# Fitting a helical minibinder to a YceI family protein

How does a small helical protein hold on to a surface where greasy and polar groups lie side by side? This site, on a YceI family protein from Bacteroidota, mixes exposed leucines and isoleucines with charged side chains and loop backbone. Covering the hydrophobic groups releases ordered water, but any polar group buried along the way needs a new partner.

Target sequence: MNTLRVIFFSLMGIVLFHTTTYAQDKYICKTGHVYFISKTDIIDIDADNYNLASILNTKNGEVIFMIPMRGFKFKLPLAEEHFNENYIESEKYPQAKFKGKFINFDKIDFSKDGQQYVEVEGEMSIHGQTKKIKEAGIIEIRKGEIHAKSILKIALQDYGIKIPNLVINKVADIIDVKIDLKYEPFTK

Starting binder, 64 residues: MSEQEKKILLMLKKLPESEKILQKAFKKAIKSGNKEDIETFKDDAKEFIFFARLVVNEIKKYLQ

The two are predicted to dock like this:
Amino acid sequence: MNTLRVIFFSLMGIVLFHTTTYAQDKYICKTGHVYFISKTDIIDIDADNYNLASILNTKNGEVIFMIPMRGFKFKLPLAEEHFNENYIESEKYPQAKFKGKFINFDKIDFSKDGQQYVEVEGEMSIHGQTKKIKEAGIIEIRKGEIHAKSILKIALQDYGIKIPNLVINKVADIIDVKIDLKYEPFTK
Amino acid sequence: MSEQEKKILLMLKKLPESEKILQKAFKKAIKSGNKEDIETFKDDAKEFIFFARLVVNEIKKYLQ
């Protein structure tokens, strides 16, 4: 009788400690990197943005991100002004947004360190226009952090961004946009 | 010839074609008066202004 009572209390204590520990399922990035370049025979026009904010839910594979358009920094101040005022209209459309999911979610193991292939599908909103996109990428899991990389192909015409007939510095109709996101566990 | 001098020469070489494109868009917008042709001219004009400002800045930098 007494020996069984001691064993019972020890097992109950162990169970209580195990029931208070849950794995983190949400990850946040506040300083995601976005980069593009337009190479021309006159000048190269490139921009960096380090203000991509994103939430990744590893329990269901949902991904959202937001890019403040005025976060794009150009080496040429005139190119930055031209981008914000005449192409993207950043005062009227201050943010690009994505909401989607990993479509290969069942093949992703977020507990396993190393690189894994991912495919994401969702809605991209740029310049007041929304388009469904599907893109591939790579995640690298290391010590509880997730590092995601992808190249988004953005067709400017799909988002109502007009390409002038007068193109002295030829701008491609489709822009390769490099995304580099370092996620941390969301602790709050 | 320096890299800056090569760049200025290329810009100056492209100016006449840029002017012709802008003039064509302006004449079409005046003739038709429709919204599509007016917007085409506005888009081309914004691009031309951007290019002209780049040329001016490069020349100013060279003259200093």
């Amino acid at each position: 009788m007494n020996t069984l009572r001691v064993i019972f209390f020890s097992l109950m204590g162990i169970v209580l400690f195990h029931t208070t520990t849950y794995a983190q399922d949400k990850y946040i990035c506040k300083t995601g990197h976005v980069y593009f370049i337009s190479k021309t025979d006159i000048i190269d026009i490139d921009a960096d943005n380090y203000n991509l904010a994103s939430i990744l839910n590893t329990k269901n594979g949902e991904v959202i991100f937001m890019i403040p358009m005025r976060g794009f920094k150009f080496k040429l101040p005139l190119a930055e002004e031209h981008f914000n005022e005449n192409y993207i209209e950043s005062e009227k459309y201050p943010q690009a947004k994505f909401k989607g999911k990993f479509i290969n979610f069942d093949k992703i193991d977020f507990s396993k360190d190393g690189q894994q292939y991912v495919e994401v599908e969702g809605e991209m909103s740029i310049h007041g226009q929304t388009k469904k996109i599907k893109e591939a990428g790579i995640i690298e899991i290391r010590k509880g952090e997730i590092h995601a990389k992808s190249i988004l192909k953005i067709a400017l015409q799909d988002y109502g961004i007009k390409i002038p007939n007068l193109v002295i510095n030829k701008v491609a109709d489709i822009i390769d946009v490099k995304i580099d996101l370092k996620y941390e566990p969301f602790t709050k | 010839m320096s890299e800056q001098e090569k760049k200025i020469l290329l810009m100056l070489k492209k100016l006449p074609e840029s002017e012709k494109i802008l003039q064509k868009a302006f004449k079409k917008a005046i003739k038709s008066g429709n919204k599509e042709d007016i917007e085409t001219f506005k888009d081309d004009a914004k691009e031309f202004i951007f290019f002209a400002r780049l040329v001016v800045n490069e020349i100013k930098k060279y003259l200093q």

All structures and binding outcomes here come from computational prediction, and none has been measured. Each round mutates the binder and compares the variant with the baseline, the best design up to that point.

## Round 1: Glu47Arg/Phe50Leu

On the binder's second helix, Glu47 hydrogen-bonds to target His82 and Tyr87 and lies against target Pro164 and Leu166. Phe50 contacts target Ile45, Leu78, Ala79 and His82. What follows from reversing the charge of one and shrinking the other?

Prediction: Predicted affinity falls sharply, and the baseline stands. The variant cannot be placed reliably on the target. Arginine cannot accept hydrogen bonds as a carboxylate does, and leucine covers less surface than phenylalanine, so either mutation could be responsible.

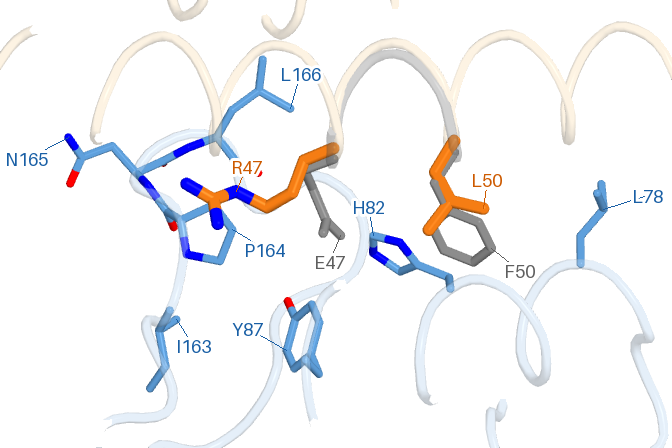
Glu47Arg/Phe50Leu laid onto the earlier design's pose near target Leu78, His82, Tyr87, Pro164 and Leu166, with old side chains gray, new ones orange and target residues blue. Only one of the repeated predictions is pictured each time, with dashes for its possible hydrogen bonds; the discussion ignores those that don't recur across predictions.

## Round 2: Asp43Val

Binder Asp43, on the second helix, rests against Lys162 in a target loop. How does a small hydrophobic side chain compare with the acid?

Prediction: Predicted affinity increases, and Asp43Val enters the baseline. Valine keeps the contact with Lys162 and adds target Pro164, probably suiting the proline ring and the lysine's hydrocarbon stem. Nearby, binder Ile21 reaches target Asn165, while binder Asp44 trades a hydrogen bond to the target Leu166 backbone for one to the Asn165 side chain.

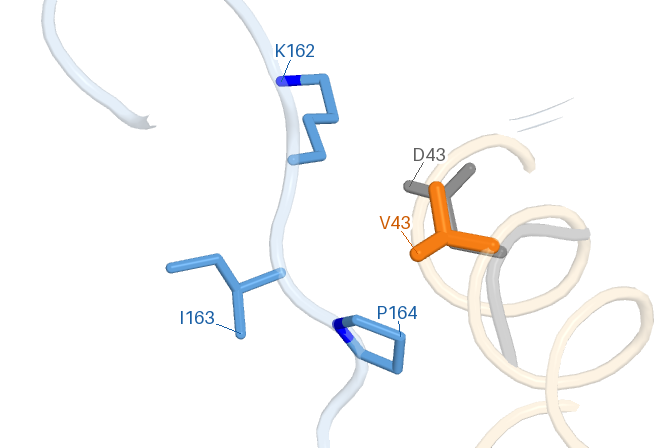
Asp43Val beside target Lys162, Ile163 and Pro164.

## Round 3: Glu17Gln

Binder Glu17, on the first helix, only grazes target Val167. What happens when its acid becomes a neutral amide?

Prediction: Predicted affinity is essentially unchanged, so Glu17 stays. Glutamine makes the same marginal contact, suggesting that the charge matters little in this baseline.

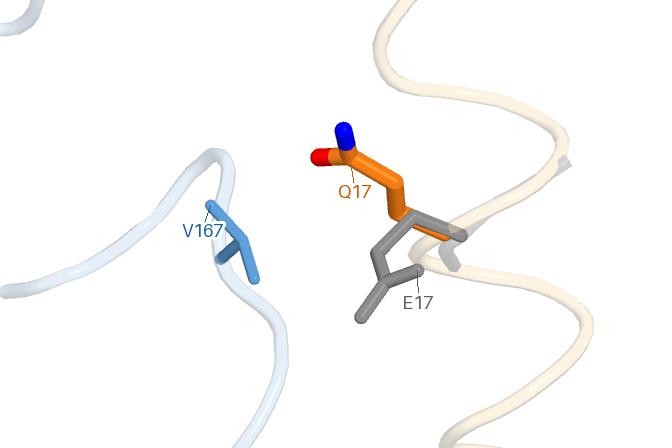
Glu17Gln near target Val167.

## Round 4: Ser18Asp/Asn57Gln

Ser18, on the binder's first helix, touches target Leu166, while Asn57, on the second, just brushes target Leu78. What comes of adding a charge at one and length at the other?

Prediction: The pair raises predicted affinity, and both mutations are carried forward. Each new residue contacts the target much as the old one did. Elsewhere, binder Glu47 gains contact with target Val167, and binder Lys14 loses its salt bridge to target Asp41. These shifts do not clearly explain the gain, and neither mutation can be credited alone.

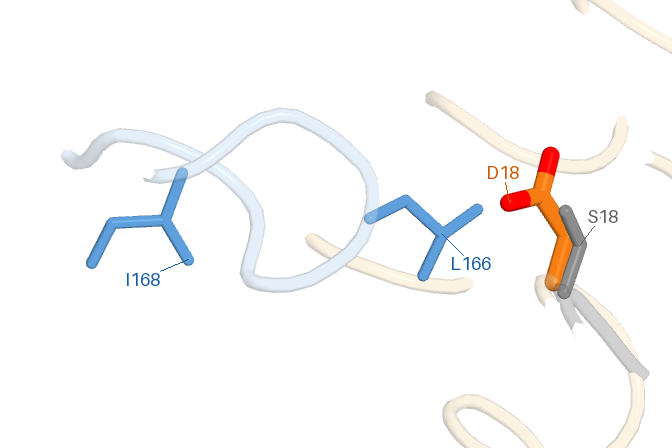
Ser18Asp near target Leu166 and Ile168.

## Round 5: Phe48Tyr

Binder Phe48, on the second helix, sits against target Leu166. What does a hydroxyl on its ring do?

Prediction: There is no appreciable change in predicted affinity, and the baseline keeps Phe48. Tyrosine meets Leu166 too, so the shared ring probably does the work.

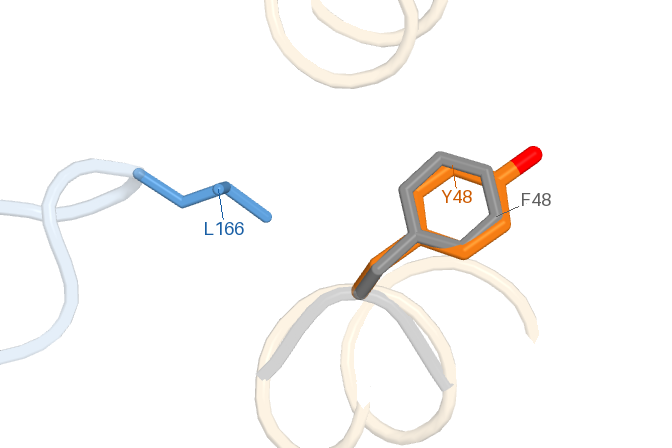
Phe48Tyr beside target Leu166.

## Round 6: Glu39Asp

Glu39, on the binder's second helix, lies along target Lys162. How does an acid one carbon shorter fare?

Prediction: Predicted affinity holds about level, and Glu39 is retained. Aspartate hardly reaches the lysine, which suggests that close contact here contributes little.

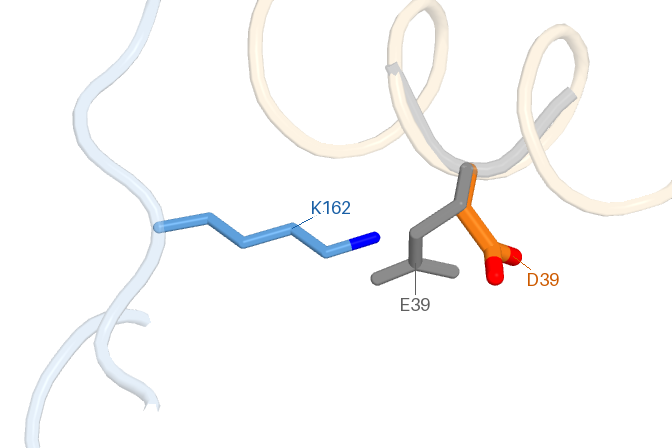
Glu39Asp near target Lys162.

## Round 7: Lys14Arg

Binder Lys14, on the first helix, leans on target Ile42. Does it matter which residue carries the positive charge?

Prediction: With arginine, predicted affinity rises, and Lys14Arg joins the baseline. Arg14 keeps Ile42 and extends to target Lys170. Both side chains are positive, so the benefit more likely comes from arginine's reach and broad, flat end than from attraction between them.

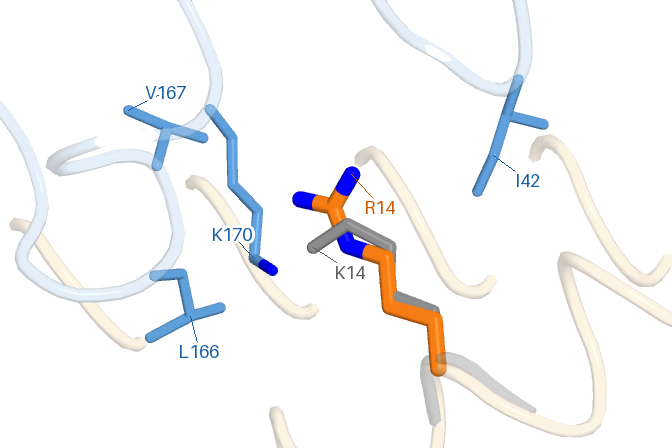
Lys14Arg among target Ile42, Leu166, Val167 and Lys170.

## Round 8: Phe50Trp

Binder Phe50 nestles among Ile45, on a target strand, and the target's helical residues Leu78, Ala79 and His82. How does this patch take a larger aromatic group?

Prediction: Predicted affinity decreases, so Phe50 remains. Tryptophan touches the same residues, and the contacts alone do not account for the loss. Its double ring may fit less comfortably while gaining no new partner.

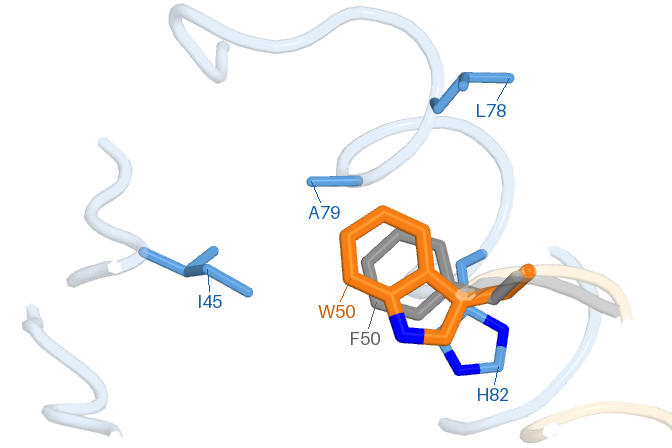
Phe50Trp against target Ile45, Leu78, Ala79 and His82.

## Round 9: Leu10Ile/Phe48Met

Leu10, on the binder's first helix, contacts target Ile42, and binder Phe48 contacts target Leu166. What if both stay hydrophobic but change shape?

Prediction: The result is a decrease in predicted affinity, and neither mutation is kept. Both contacts survive, and binder Arg14 even gains a salt bridge to target Asp41. Flexible methionine may support Leu166 less well than a ring, or isoleucine's branching may suit the helix less well. This pair cannot distinguish the two.

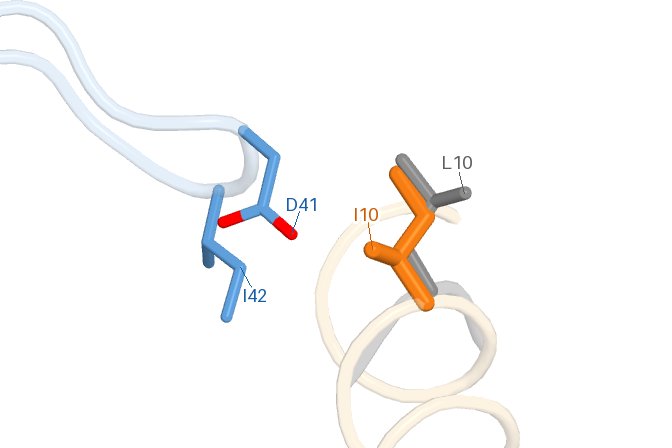
Leu10Ile near target Asp41 and Ile42.

## Round 10: Asp44Leu

Binder Asp44, on the second helix, hydrogen-bonds to the backbone and side chain of target Asn165 and also touches target Leu166. What does a hydrophobic residue of similar shape do here?

Prediction: Predicted affinity falls steeply, leaving the baseline as it is. Leucine contacts target Pro164 and Leu166, but its side chain cannot hydrogen-bond. Binder Ile21 loses target Asn165, and binder Glu17 loses a salt bridge that it makes with target Lys170 in the current baseline. Binder Lys7 shifts from target Ile43 to Ile42, and binder Arg14 gains target Asp41 and Val167. The likely cost is the loss of a polar anchor on the loop, which these new contacts do not replace.

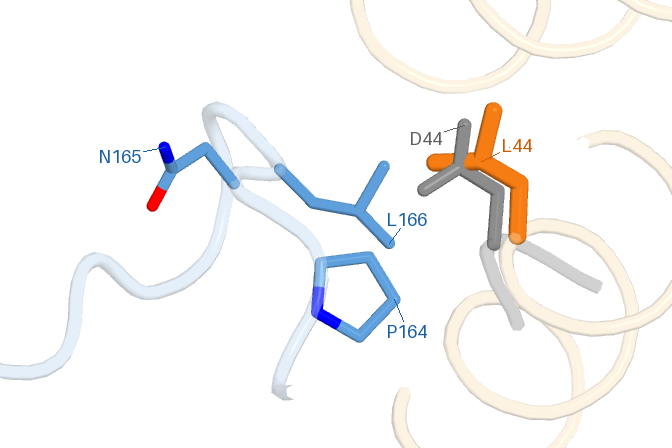
Asp44Leu beside target Pro164, Asn165 and Leu166.

## Round 11: Glu47Asn/Phe48Leu

Binder Glu47 hydrogen-bonds to target His82 and Tyr87 and lies against target Pro164, Leu166 and Val167. Its neighbor Phe48 also meets Leu166. What is the effect of a shorter, neutral amide next to an aliphatic side chain?

Prediction: A large decrease in predicted affinity follows, and both mutations are dropped. No dependable bound arrangement emerges. Asparagine may be too short to reach the hydrogen-bond partners, but the ring at position 48 disappears too, so the cause is unresolved.

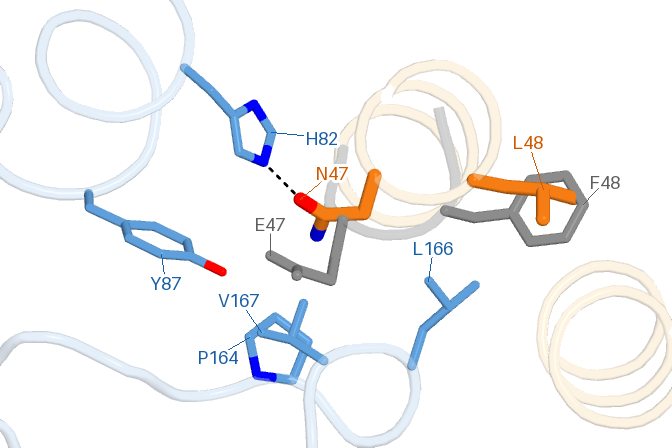
Glu47Asn/Phe48Leu near target His82, Tyr87, Pro164, Leu166 and Val167.

## Round 12: Phe50Lys

Binder Phe50 covers target Ile45, Leu78, Ala79 and His82. How does a flexible, positively charged side chain do in its place?

Prediction: Lysine lowers predicted affinity greatly, and the baseline is unchanged. The binder's position on the target becomes uncertain. Presumably lysine both gives up the ring's fit and brings a charge into a largely hydrophobic patch.

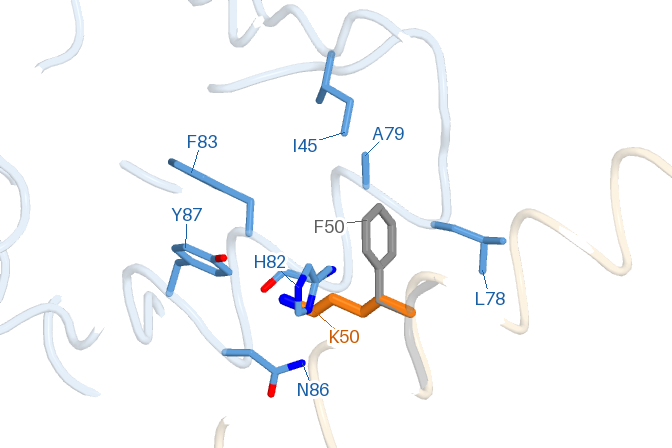
Phe50Lys laid onto the earlier design's pose, among target Ile45, Leu78, Ala79, His82, Phe83, Asn86 and Tyr87.

## Round 13: Leu54Ala

Binder Leu54, one helical turn beyond Phe50, presses against target Leu78. What happens when it is trimmed to a methyl group?

Prediction: Predicted affinity decreases markedly, so Leu54 stays. Alanine only skims target Ile43 and Leu78. Binder Phe50 loses target Ile45 and, along with binder Phe51, picks up target Ile43. The contacts of binder Lys7 with target Ile43 and binder Glu17 with target Lys170 vanish. Leucine's bulk probably both covers Leu78 and keeps the neighboring rings seated.

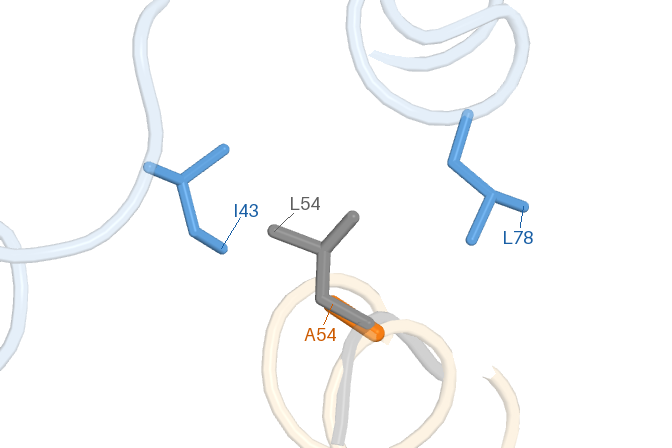
Leu54Ala near target Ile43 and Leu78.

## Round 14: Glu39Met/Phe50Tyr

Binder Glu39 contacts target Lys162, and binder Phe50 contacts target Ile45, Leu78, Ala79 and His82. What results from removing the first one's charge and adding a hydroxyl to the second?

Prediction: Together they bring a steep fall in predicted affinity, and neither is adopted. Methionine scarcely meets Lys162, tyrosine loses Ile45 while keeping the other partners, and binder Glu17 loses its salt bridge to target Lys170. A hydroxyl in the hydrophobic patch is a plausible cause, given the other results at position 50. Round 6 preserved the charge at position 39, however, so its removal could also matter.

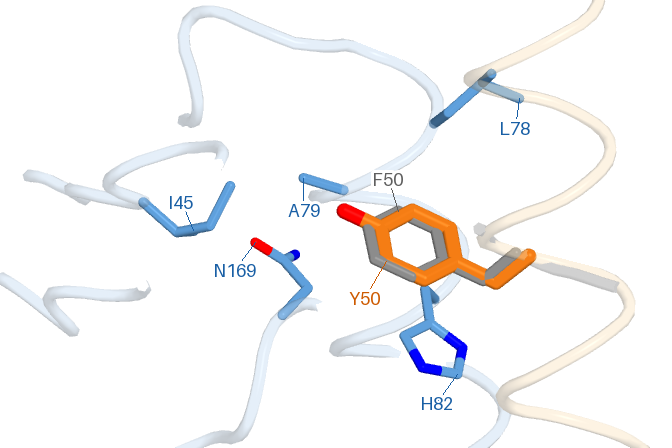
Phe50Tyr among target Ile45, Leu78, Ala79, His82 and Asn169.

## Round 15: Phe48Ser

Binder Phe48 lays its ring against target Leu166. How does a small polar residue compare?

Prediction: Predicted affinity falls a long way, and Phe48 is kept. Serine makes only faint contact with Leu166. This fits a need for a broad hydrophobic face, which tyrosine preserves and which both unfavorable pairs involving position 48 alter.

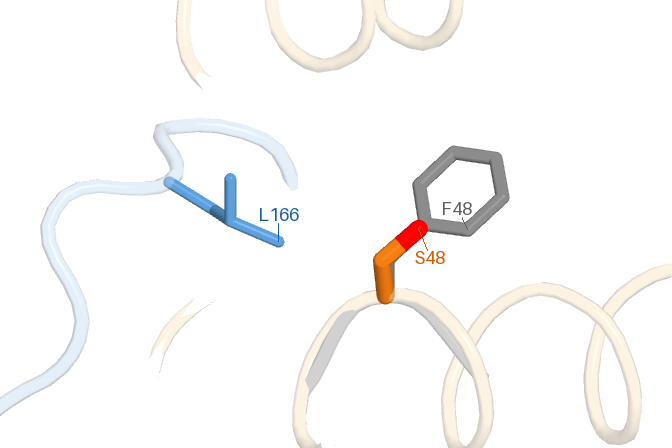
Phe48Ser near target Leu166.

## The final design

The best design is the baseline from round 7, carrying Lys14Arg/Ser18Asp/Asp43Val/Asn57Gln. Its predicted affinity is far higher than that of the starting binder, and its interface is modelled with confidence.

Final sequence: MSEQEKKILLMLKRLPEDEKILQKAFKKAIKSGNKEDIETFKVDAKEFIFFARLVVQEIKKYLQ

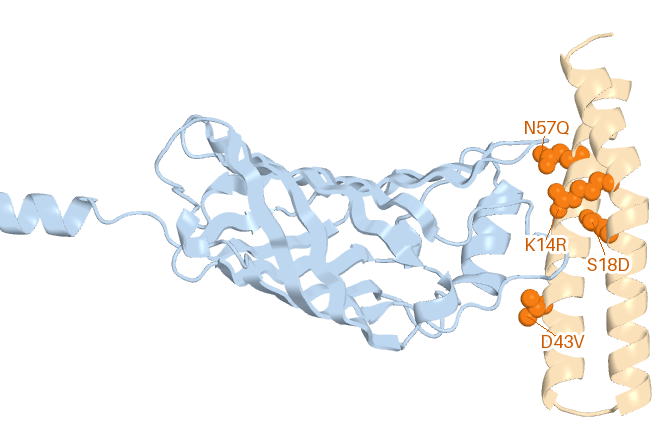
The whole final complex, with the target pale blue, the binder pale orange and the side chains that differ from the start as orange spheres.

## What this target wants from a binder

The predictions favor a closely fitted hydrophobic core on the binder's second helix. Position 50 does best with phenylalanine against target Ile45, Leu78, Ala79 and His82. Position 54 needs bulk like leucine's over target Leu78, and position 48 favors an aromatic ring, phenylalanine or tyrosine, against target Leu166.

They also favor keeping the polar anchors beside that core. Binder Asp44 hydrogen-bonds to target Asn165, and binder Glu47 to target His82 and Tyr87, although Glu47 is only ever mutated together with another residue.

Around these, the predicted gains come from binder Val43 against target Lys162 and Pro164, binder Arg14 across target Ile42 and Lys170, and Ser18Asp/Asn57Gln as a pair. Binder positions 17 and 39 tolerate the conservative mutations tried.

The predictions argue against enlarging or charging binder position 50, putting small residues at 48 or 54, and trading the hydrogen bonds at 44 for hydrophobic contact. An added salt bridge is no guarantee either, since the one to target Asp41 appears in variants with lower predicted affinity.